User: The target is an HTH cro/C1-type domain-containing protein from Cyanophyceae, possibly just one domain of it: MILFKYPLSGIDLLRALMDELSLKQKDLVPIFKTESIVSAILNGQRKFTVEHIEKLADFFHISPAAFFS

The starting design is an 86-residue minibinder: MTLGQYLANLGSNLLDYENESVETGIQAIKNFLDEHIKIEKEFKEYLKSKGFSKKELKKEIKEFEMDERTALVILKFFINMVLAKL

Backbone model:
Amino acid sequence: MILFKYPLSGIDLLRALMDELSLKQKDLVPIFKTESIVSAILNGQRKFTVEHIEKLADFFHISPAAFFS
Amino acid sequence: MTLGQYLANLGSNLLDYENESVETGIQAIKNFLDEHIKIEKEFKEYLKSKGFSKKELKKEIKEFEMDERTALVILKFFINMVLAKL
């Protein structure tokens, strides 16, 4: 049994959504501009900007609060 | 706002309860599940009320299902948050 660590980051939520919806990094390019930036965000090398959070919230139809960390 | 978009947003609102008691968290989960059932019923009625082509119907269902999956991912996250408090 694998237990989730808490608190969960907005990056963890993004990864979970990508997995469930079968999204690839290229599908996030309209939000993050390049696959290089997507990779850096998913690896924890870069943080979400406010603009990123707004676009992610619109893309997934959820509250922006879900991505703040 | 579509019924799917409403469902996805409703699921994300569960995270507003992250600092509440286990009992309040469980009640929020039960309330979400009740709304989910109601929204699925409303979505079926919405599809019946429209004269959608096969192509349009397939698109409507796919978009609703993607929003539904989004809400369920967040529900799973929230359930784990509640379990961590036990």

Where do they meet?

Reply: The target offers a largely hydrophobic site, with Leu13, Ala16, Leu17, Glu20, Leu21, Phe59, Phe60 and Ala66 in helices, and Leu8, Leu23, His61, Ile62 and Ser63 in loops. The binder faces it with helices 1 and 3. All structures and outcomes here come from computation, not from measured binding. Each trial mutates the best design so far, the template. Mutated residues are the binder's, and the residues they touch are the target's.

User: The first trial changes Ala8 to Leu and Met81 to Asn. Ala8, in helix 1, touches His61, and Met81, in helix 3, touches Tyr6 and Leu8. Is predicted affinity enhanced?

Reply: No, greatly diminished, and no reliable complex emerges. Leucine may crowd His61, or polar asparagine may suit its hydrophobic neighbors poorly.

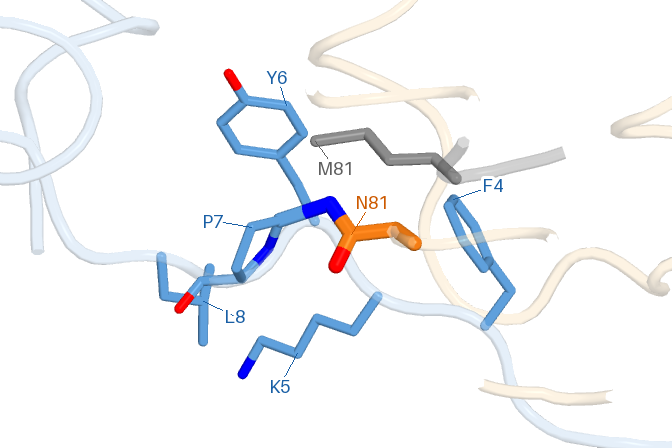
Met81 to Asn near target Tyr6 and Leu8, with the old side chain gray, the new one orange and target residues blue. In every panel, a dashed line is a polar contact in that particular model; a bond that most other predictions lack is treated as absent in the text.

User: Next, in helix 3, come Met66 to Leu, Thr70 to Asp, Val73 to Leu and Phe77 to Leu. Met66 grazes Leu21, Thr70 meets Leu17, Val73 meets Ala16, Leu17 and Glu20, and Phe77 covers Leu8, Asp12, Leu13 and Ala16. Is this variant predicted to bind more strongly?

Reply: No, far more weakly, with its placement uncertain. A charged aspartate against Leu17 is one plausible cause.

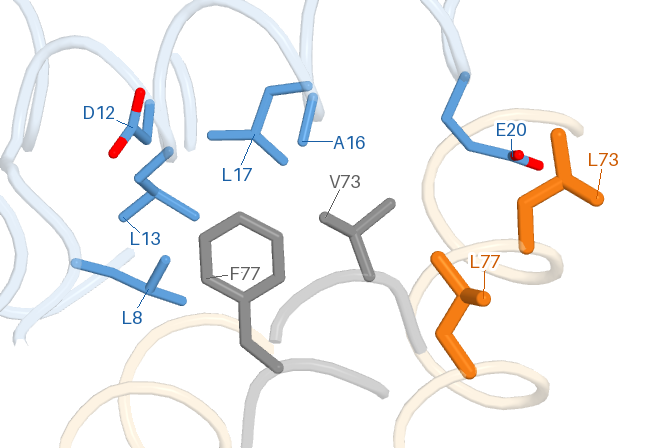
Phe77 to Leu and Val73 to Leu near target Leu13 and Leu17, overlaid on the template's pose.

User: In helix 1, Ser12 touches Ile62 and hydrogen-bonds to the Ser63 backbone, while Leu15 touches Ala66. With Ser12 to Gly and Leu15 to Phe, can the variant out-bind the template?

Reply: No, it falls short in the prediction. Phe15 reaches Leu13 as well as Ala66, but Gly12 only brushes Ile62. Losing the serine's hydrogen bond, and adding a flexible glycine to a helix, probably outweighs the extra packing.

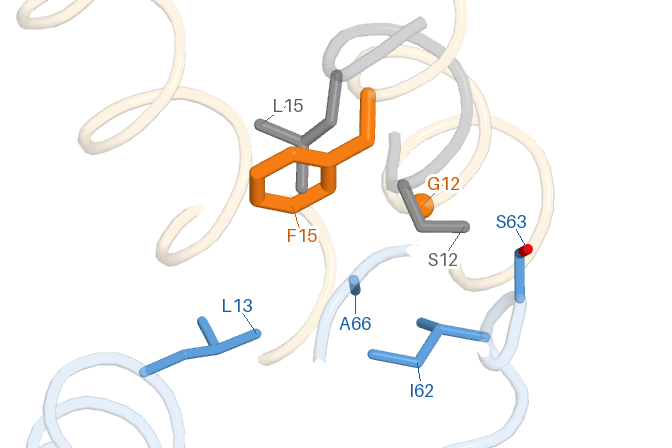
Leu15 to Phe and Ser12 to Gly near target Leu13, Ile62, Ser63 and Ala66.

User: Arg69 lies against Glu20 and Leu21, and Thr70 against Leu17. Do Arg69 to His and Thr70 to Asn strengthen, weaken or preserve binding?

Reply: They weaken it sharply, by this estimate, leaving no dependable pose. Histidine lacks arginine's reach and steady charge beside Glu20, and asparagine lacks threonine's methyl group. Either could matter.

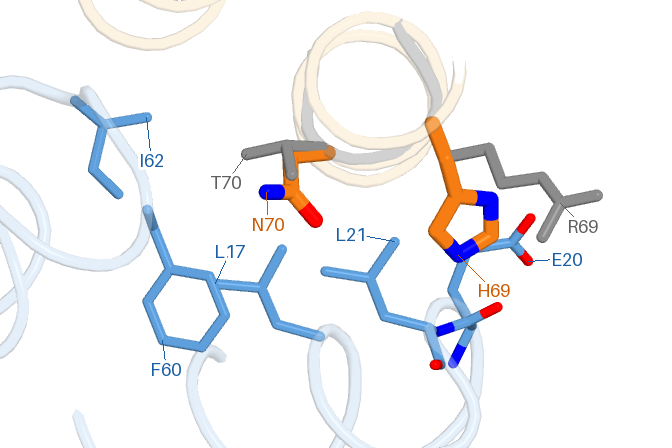
Arg69 to His and Thr70 to Asn near target Leu17 and Glu20, overlaid on the template's pose.

User: Asn9 makes a backbone-to-backbone hydrogen bond with His61, and Met66 grazes Leu21. Do Asn9 to Arg and Met66 to Phe enhance predicted affinity?

Reply: Yes, and this variant becomes the template. Arg9 rests on Ser63, without the backbone bond, while Phe66 nestles against Leu21, Phe59 and Phe60. The ring likely fills a hydrophobic patch that methionine hardly uses, though neither mutation is tested alone.

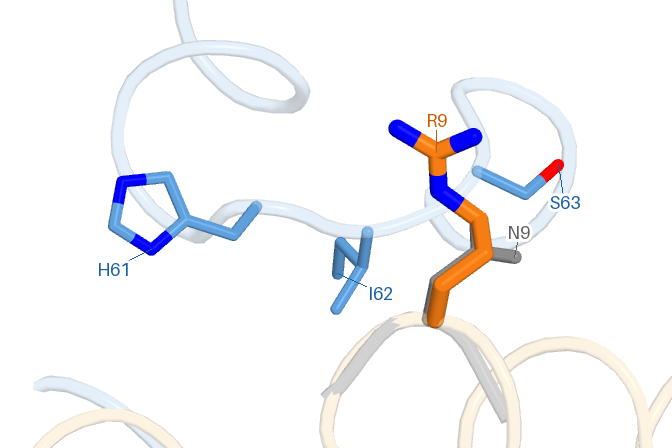
Asn9 to Arg near target His61, Ile62 and Ser63.

User: Now take Ala8 to Gly, Ser12 to Val, Asp67 to Glu and Asn80 to Phe. Ala8 touches His61, Asp67 hydrogen-bonds to it, Ser12 holds Ile62 and Ser63, and Asn80 has no regular partner. Is stronger binding predicted?

Reply: No, much weaker, and the binder cannot be placed reliably. Valine has no hydroxyl for Ser63, and the longer glutamate may misalign with His61.

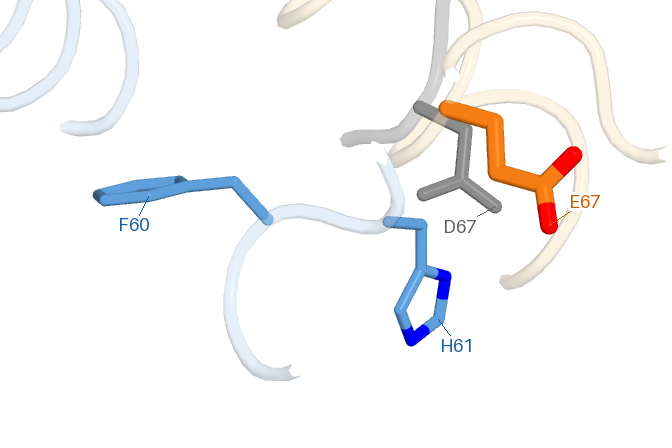
Asp67 to Glu near target Phe60 and His61.

User: Arg9 touches Ser63, Phe66 fills its patch, Phe77 now covers Asp12, Leu13 and Ala16, and Asn80 is free. Can Arg9 to Ser, Phe66 to Leu, Phe77 to Ile and Asn80 to Tyr beat the template?

Reply: No, the prediction falls far short, with no trustworthy pose. Losing the ring that meets Phe59 and Phe60 is a reasonable suspect.

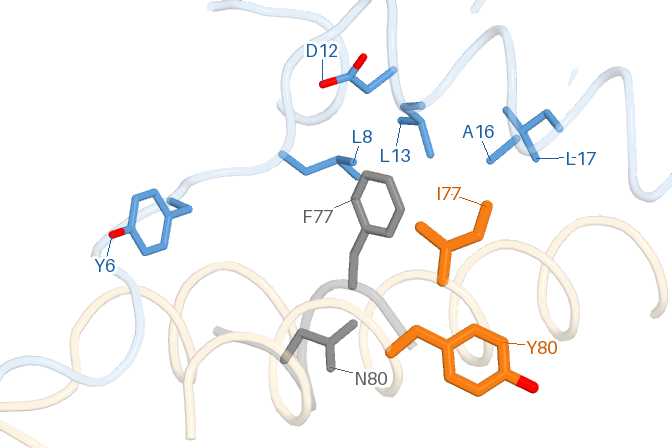
Phe77 to Ile and Asn80 to Tyr near target Leu8, Leu13 and Ala16.

User: What is your estimate for Gln5 to Arg, Arg9 to Gly, Arg69 to Ser and Val73 to Ile? Gln5 touches His61, Arg9 touches Ser63, Arg69 now forms a salt bridge with Glu20, and Val73 sits against Ala16, Leu17 and Glu20.

Reply: Predicted binding weakens greatly, and the arrangement is uncertain. Serine cannot keep the salt bridge, and isoleucine may be too bulky for the valine's place.

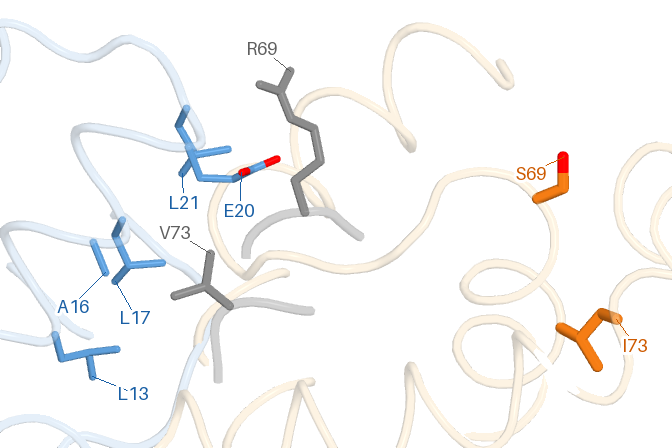
Val73 to Ile and Arg69 to Ser near target Leu17 and Glu20, overlaid on the template's pose.

User: Neither Asn13 in helix 1 nor His36 in helix 2 consistently touches the target. Do Asn13 to Asp and His36 to Glu enhance modelled affinity?

Reply: No, it is much diminished, with no convincing complex. The contacts do not explain this, though added negative charge might disturb the binder's fold or approach.

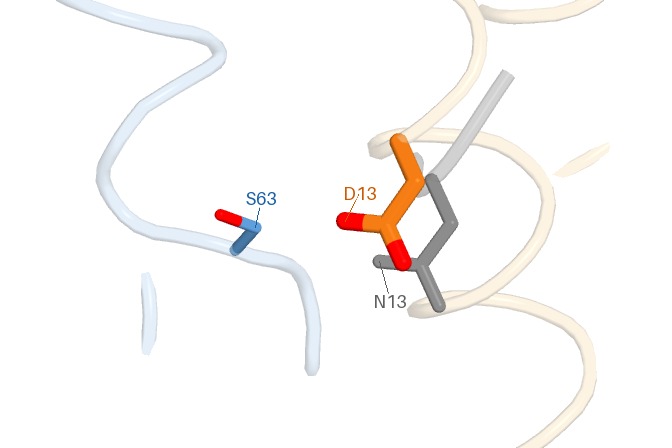
Asn13 to Asp near target Ser63.

User: Consider Arg9 to Asn, Leu15 to Phe, Glu45 to Lys and Phe66 to Arg. Arg9 touches Ser63, Leu15 touches Ala66, Glu45 in helix 2 has no steady partner, and Phe66 meets Leu21, Phe59 and Phe60. Is tighter binding predicted?

Reply: No, far weaker. Asn9 regains its backbone bond with His61, Phe15 stays on Ala66, and Lys45 remains uninvolved. Arg66 touches Leu21 and hydrogen-bonds to the Phe59 backbone, which seems a poor exchange for ring-to-ring packing.

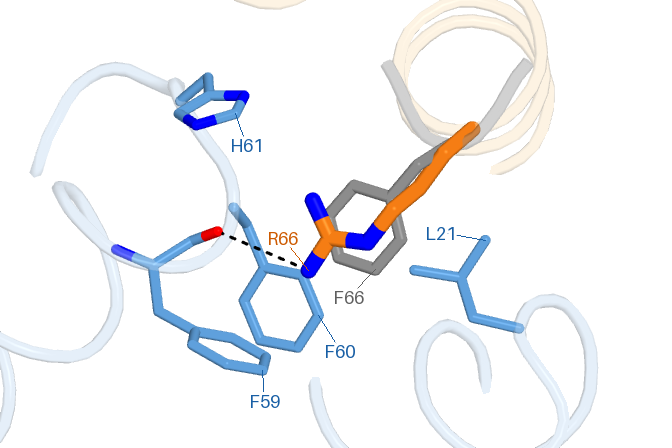
Phe66 to Arg near target Leu21, Phe59 and Phe60.

User: Arg9 and Ser12 both meet Ser63, and Ser12 also touches Ile62. Can Arg9 to Phe with Ser12 to Asn out-bind the template?

Reply: No, it is predicted to fall well short, without a settled pose. Asparagine is polar but may be too large to reproduce serine's close approach to the loop backbone.

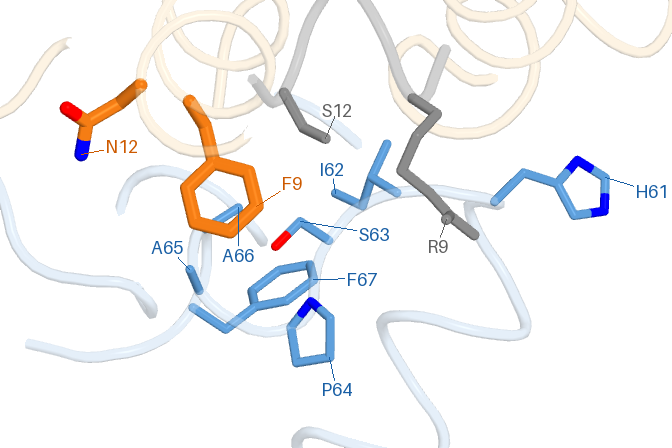
Ser12 to Asn and Arg9 to Phe near target Ile62 and Ser63, overlaid on the template's pose.

User: Phe66 sits on Leu21, Phe59 and Phe60, and Ile74 on Ile62. Do Phe66 to Tyr and Ile74 to Val strengthen, weaken or preserve binding?

Reply: They weaken it greatly, by this estimate. The binder shifts, Tyr66 keeps only Leu21, Val74 skims Leu13 and Ile62, and the binder's Thr70 picks up Phe60. The added hydroxyl may not fit the patch, and valine may leave a gap.

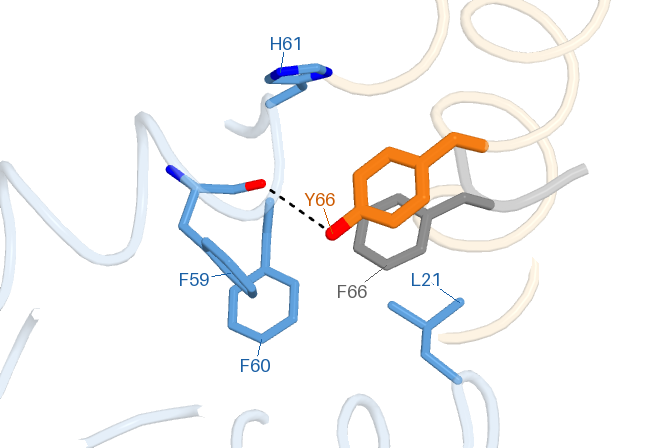
Phe66 to Tyr near target Leu21, Phe59 and Phe60.

User: Next are Ile74 to Leu, Phe77 to His, Asn80 to Lys and Leu83 to Lys. Ile74 touches Ile62, Phe77 covers Asp12, Leu13 and Ala16, and the others lack steady contacts. Is computed affinity enhanced?

Reply: No, heavily diminished, and the docking is unreliable. Histidine may be too polar here, or the lysines may unsettle the end of helix 3.

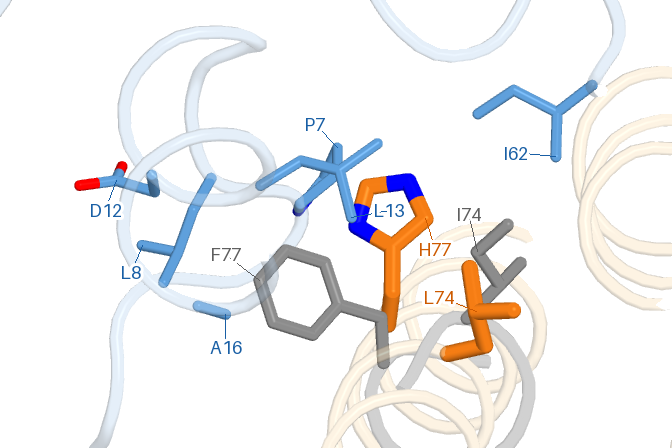
Phe77 to His and Ile74 to Leu near target Leu13 and Ile62, overlaid on the template's pose.

User: Thr70 touches Leu17, and Phe77 touches Asp12, Leu13 and Ala16. Are Thr70 to Ser and Phe77 to Met predicted to tighten binding?

Reply: No, it appears much weaker. Ser70 only grazes Leu17, Leu21 and Phe60. Met77 meets Leu8 and Leu13, and the binder's Met81 reaches Phe4. Threonine's lost methyl group may matter more than those new contacts.

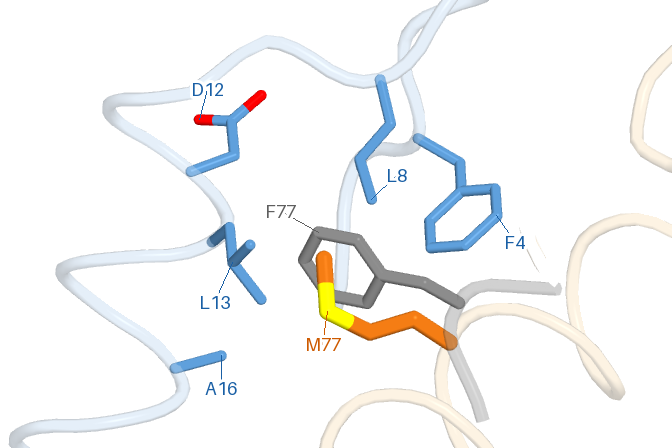
Phe77 to Met near target Phe4, Leu8 and Leu13.

User: Ser12 and Ile74 both touch Ile62, and Ser12 bonds to Ser63. Can Ser12 to Ala with Ile74 to Ala outdo the template?

Reply: No, it falls far behind in the prediction. Ala12 keeps Ile62 but loses the hydrogen bond, and Ala74 has no lasting contact. Both losses probably contribute.

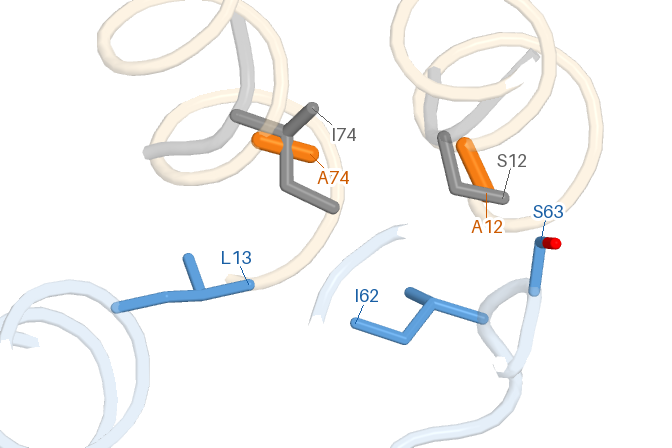
Ser12 to Ala and Ile74 to Ala near target Leu13, Ile62 and Ser63.

User: How do you estimate Gln5 to Lys, Leu15 to Phe, Asp67 to Ser and Phe77 to Ser? Gln5 and Asp67 meet His61, Leu15 meets Ala66, and Phe77 covers Asp12, Leu13 and Ala16.

Reply: Predicted binding weakens sharply, and the binder moves. Lys5 keeps His61, Phe15 adds Pro7, and Ser77 touches Leu8 and bonds to its backbone. Ser67 only brushes His61, so the likely costs are that lost hydrogen bond and less hydrophobic bulk at 77.

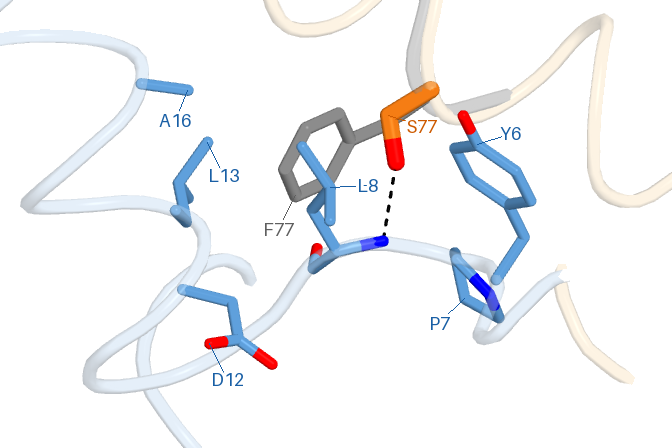
Phe77 to Ser near target Leu8, Leu13 and Ala16.

User: Ser12 bonds to Ser63, Arg69 pairs with Glu20, and Phe66 and Phe77 cover their patches. Do Ser12 to Glu, Phe66 to Leu, Arg69 to Lys and Phe77 to Ala enhance predicted affinity?

Reply: No, it drops steeply, with no credible pose. Lysine keeps the charge, but both rings and the small hydroxyl go, so several contacts probably suffer together.

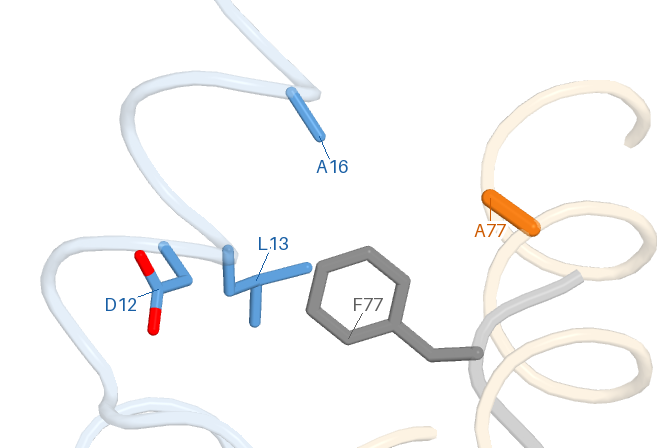
Phe77 to Ala near target Asp12, Leu13 and Ala16, overlaid on the template's pose.

User: Gln5, Ala8 and Asp67 surround His61, and Phe77 covers Asp12, Leu13 and Ala16. Are Gln5 to Thr, Ala8 to Arg, Asp67 to Glu and Phe77 to Ile predicted to bind more strongly?

Reply: No, far more weakly, and the placement is doubtful. Reshaping so much around His61, especially with a bulky arginine, may crowd it.

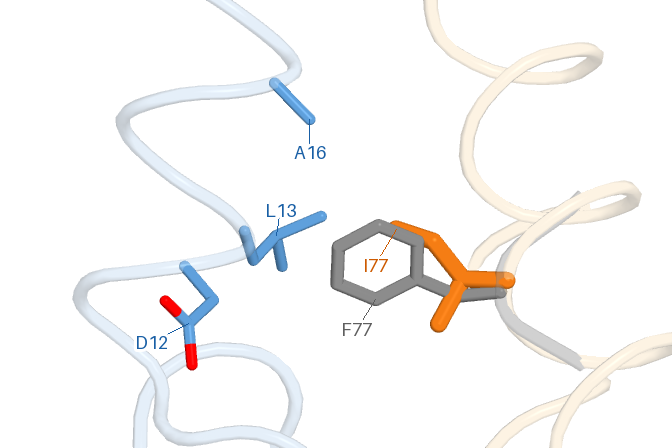
Phe77 to Ile near target Asp12, Leu13 and Ala16, overlaid on the template's pose.

User: Now take Glu68 to Arg, Ile74 to Leu, Lys76 to Arg and Phe77 to Ile. Glu68 and Lys76 have no steady partners, Ile74 touches Ile62, and Phe77 covers Asp12, Leu13 and Ala16. Can this variant out-bind the template?

Reply: Yes, in the prediction it can, and all four mutations carry forward. Leu74 meets Leu13, Ile77 meets Leu8, Arg76 grazes Ala16, and Arg68 stays free. The binder's Arg9 gains a backbone bond with His61, while its Asp67 loses packing there but keeps its hydrogen bond. Leu74 and Ile77 each appear in earlier losing variants, so they may fit best as a pair, or the arginines may help indirectly.

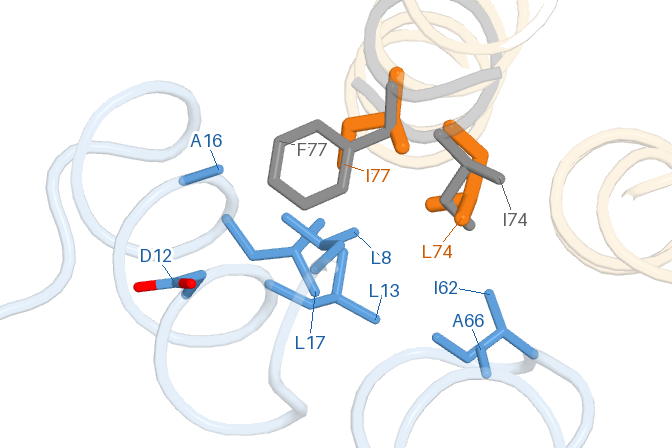
Phe77 to Ile and Ile74 to Leu near target Leu8, Leu13 and Ile62.

User: Which design is best overall?

Reply: That last variant, which has a confidently modelled interface and is predicted to bind far better than the start. It carries Asn9 to Arg, Met66 to Phe, Glu68 to Arg, Ile74 to Leu, Lys76 to Arg and Phe77 to Ile.

Its sequence is: MTLGQYLARLGSNLLDYENESVETGIQAIKNFLDEHIKIEKEFKEYLKSKGFSKKELKKEIKEFEFDRRTALVLLRIFINMVLAKL

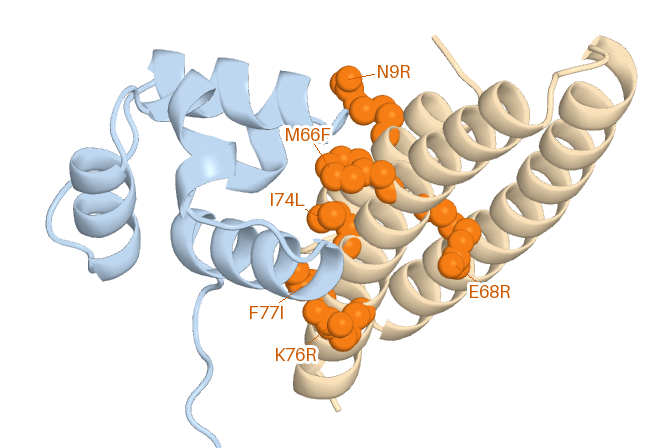
The final complex, with the target pale blue, the binder pale orange and side chains changed from the start as orange spheres.

User: So what does this target want from a binder?

Reply: The predictions favor hydrophobic packing from binder helix 3: Phe66 against target Leu21, Phe59 and Phe60, Thr70 and Val73 over target Leu17, Leu74 on target Leu13, and Ile77 on target Leu8. Binder Leu15 covers target Ala66.

Polar contacts frame this surface. Binder Arg69 pairs with target Glu20, Ser12 bonds to the target's Ser63 backbone, and Asp67 and the Arg9 backbone bond to target His61, with binder Gln5 and small Ala8 alongside.

The predictions disfavor variants that replace Ser12, swap Phe66 for leucine, tyrosine or arginine, shrink position 74, make 77 polar or tiny, or disturb Ala8, Asp67, Arg69, Thr70 or Val73. Because every trial combines mutations, these preferences remain inferences.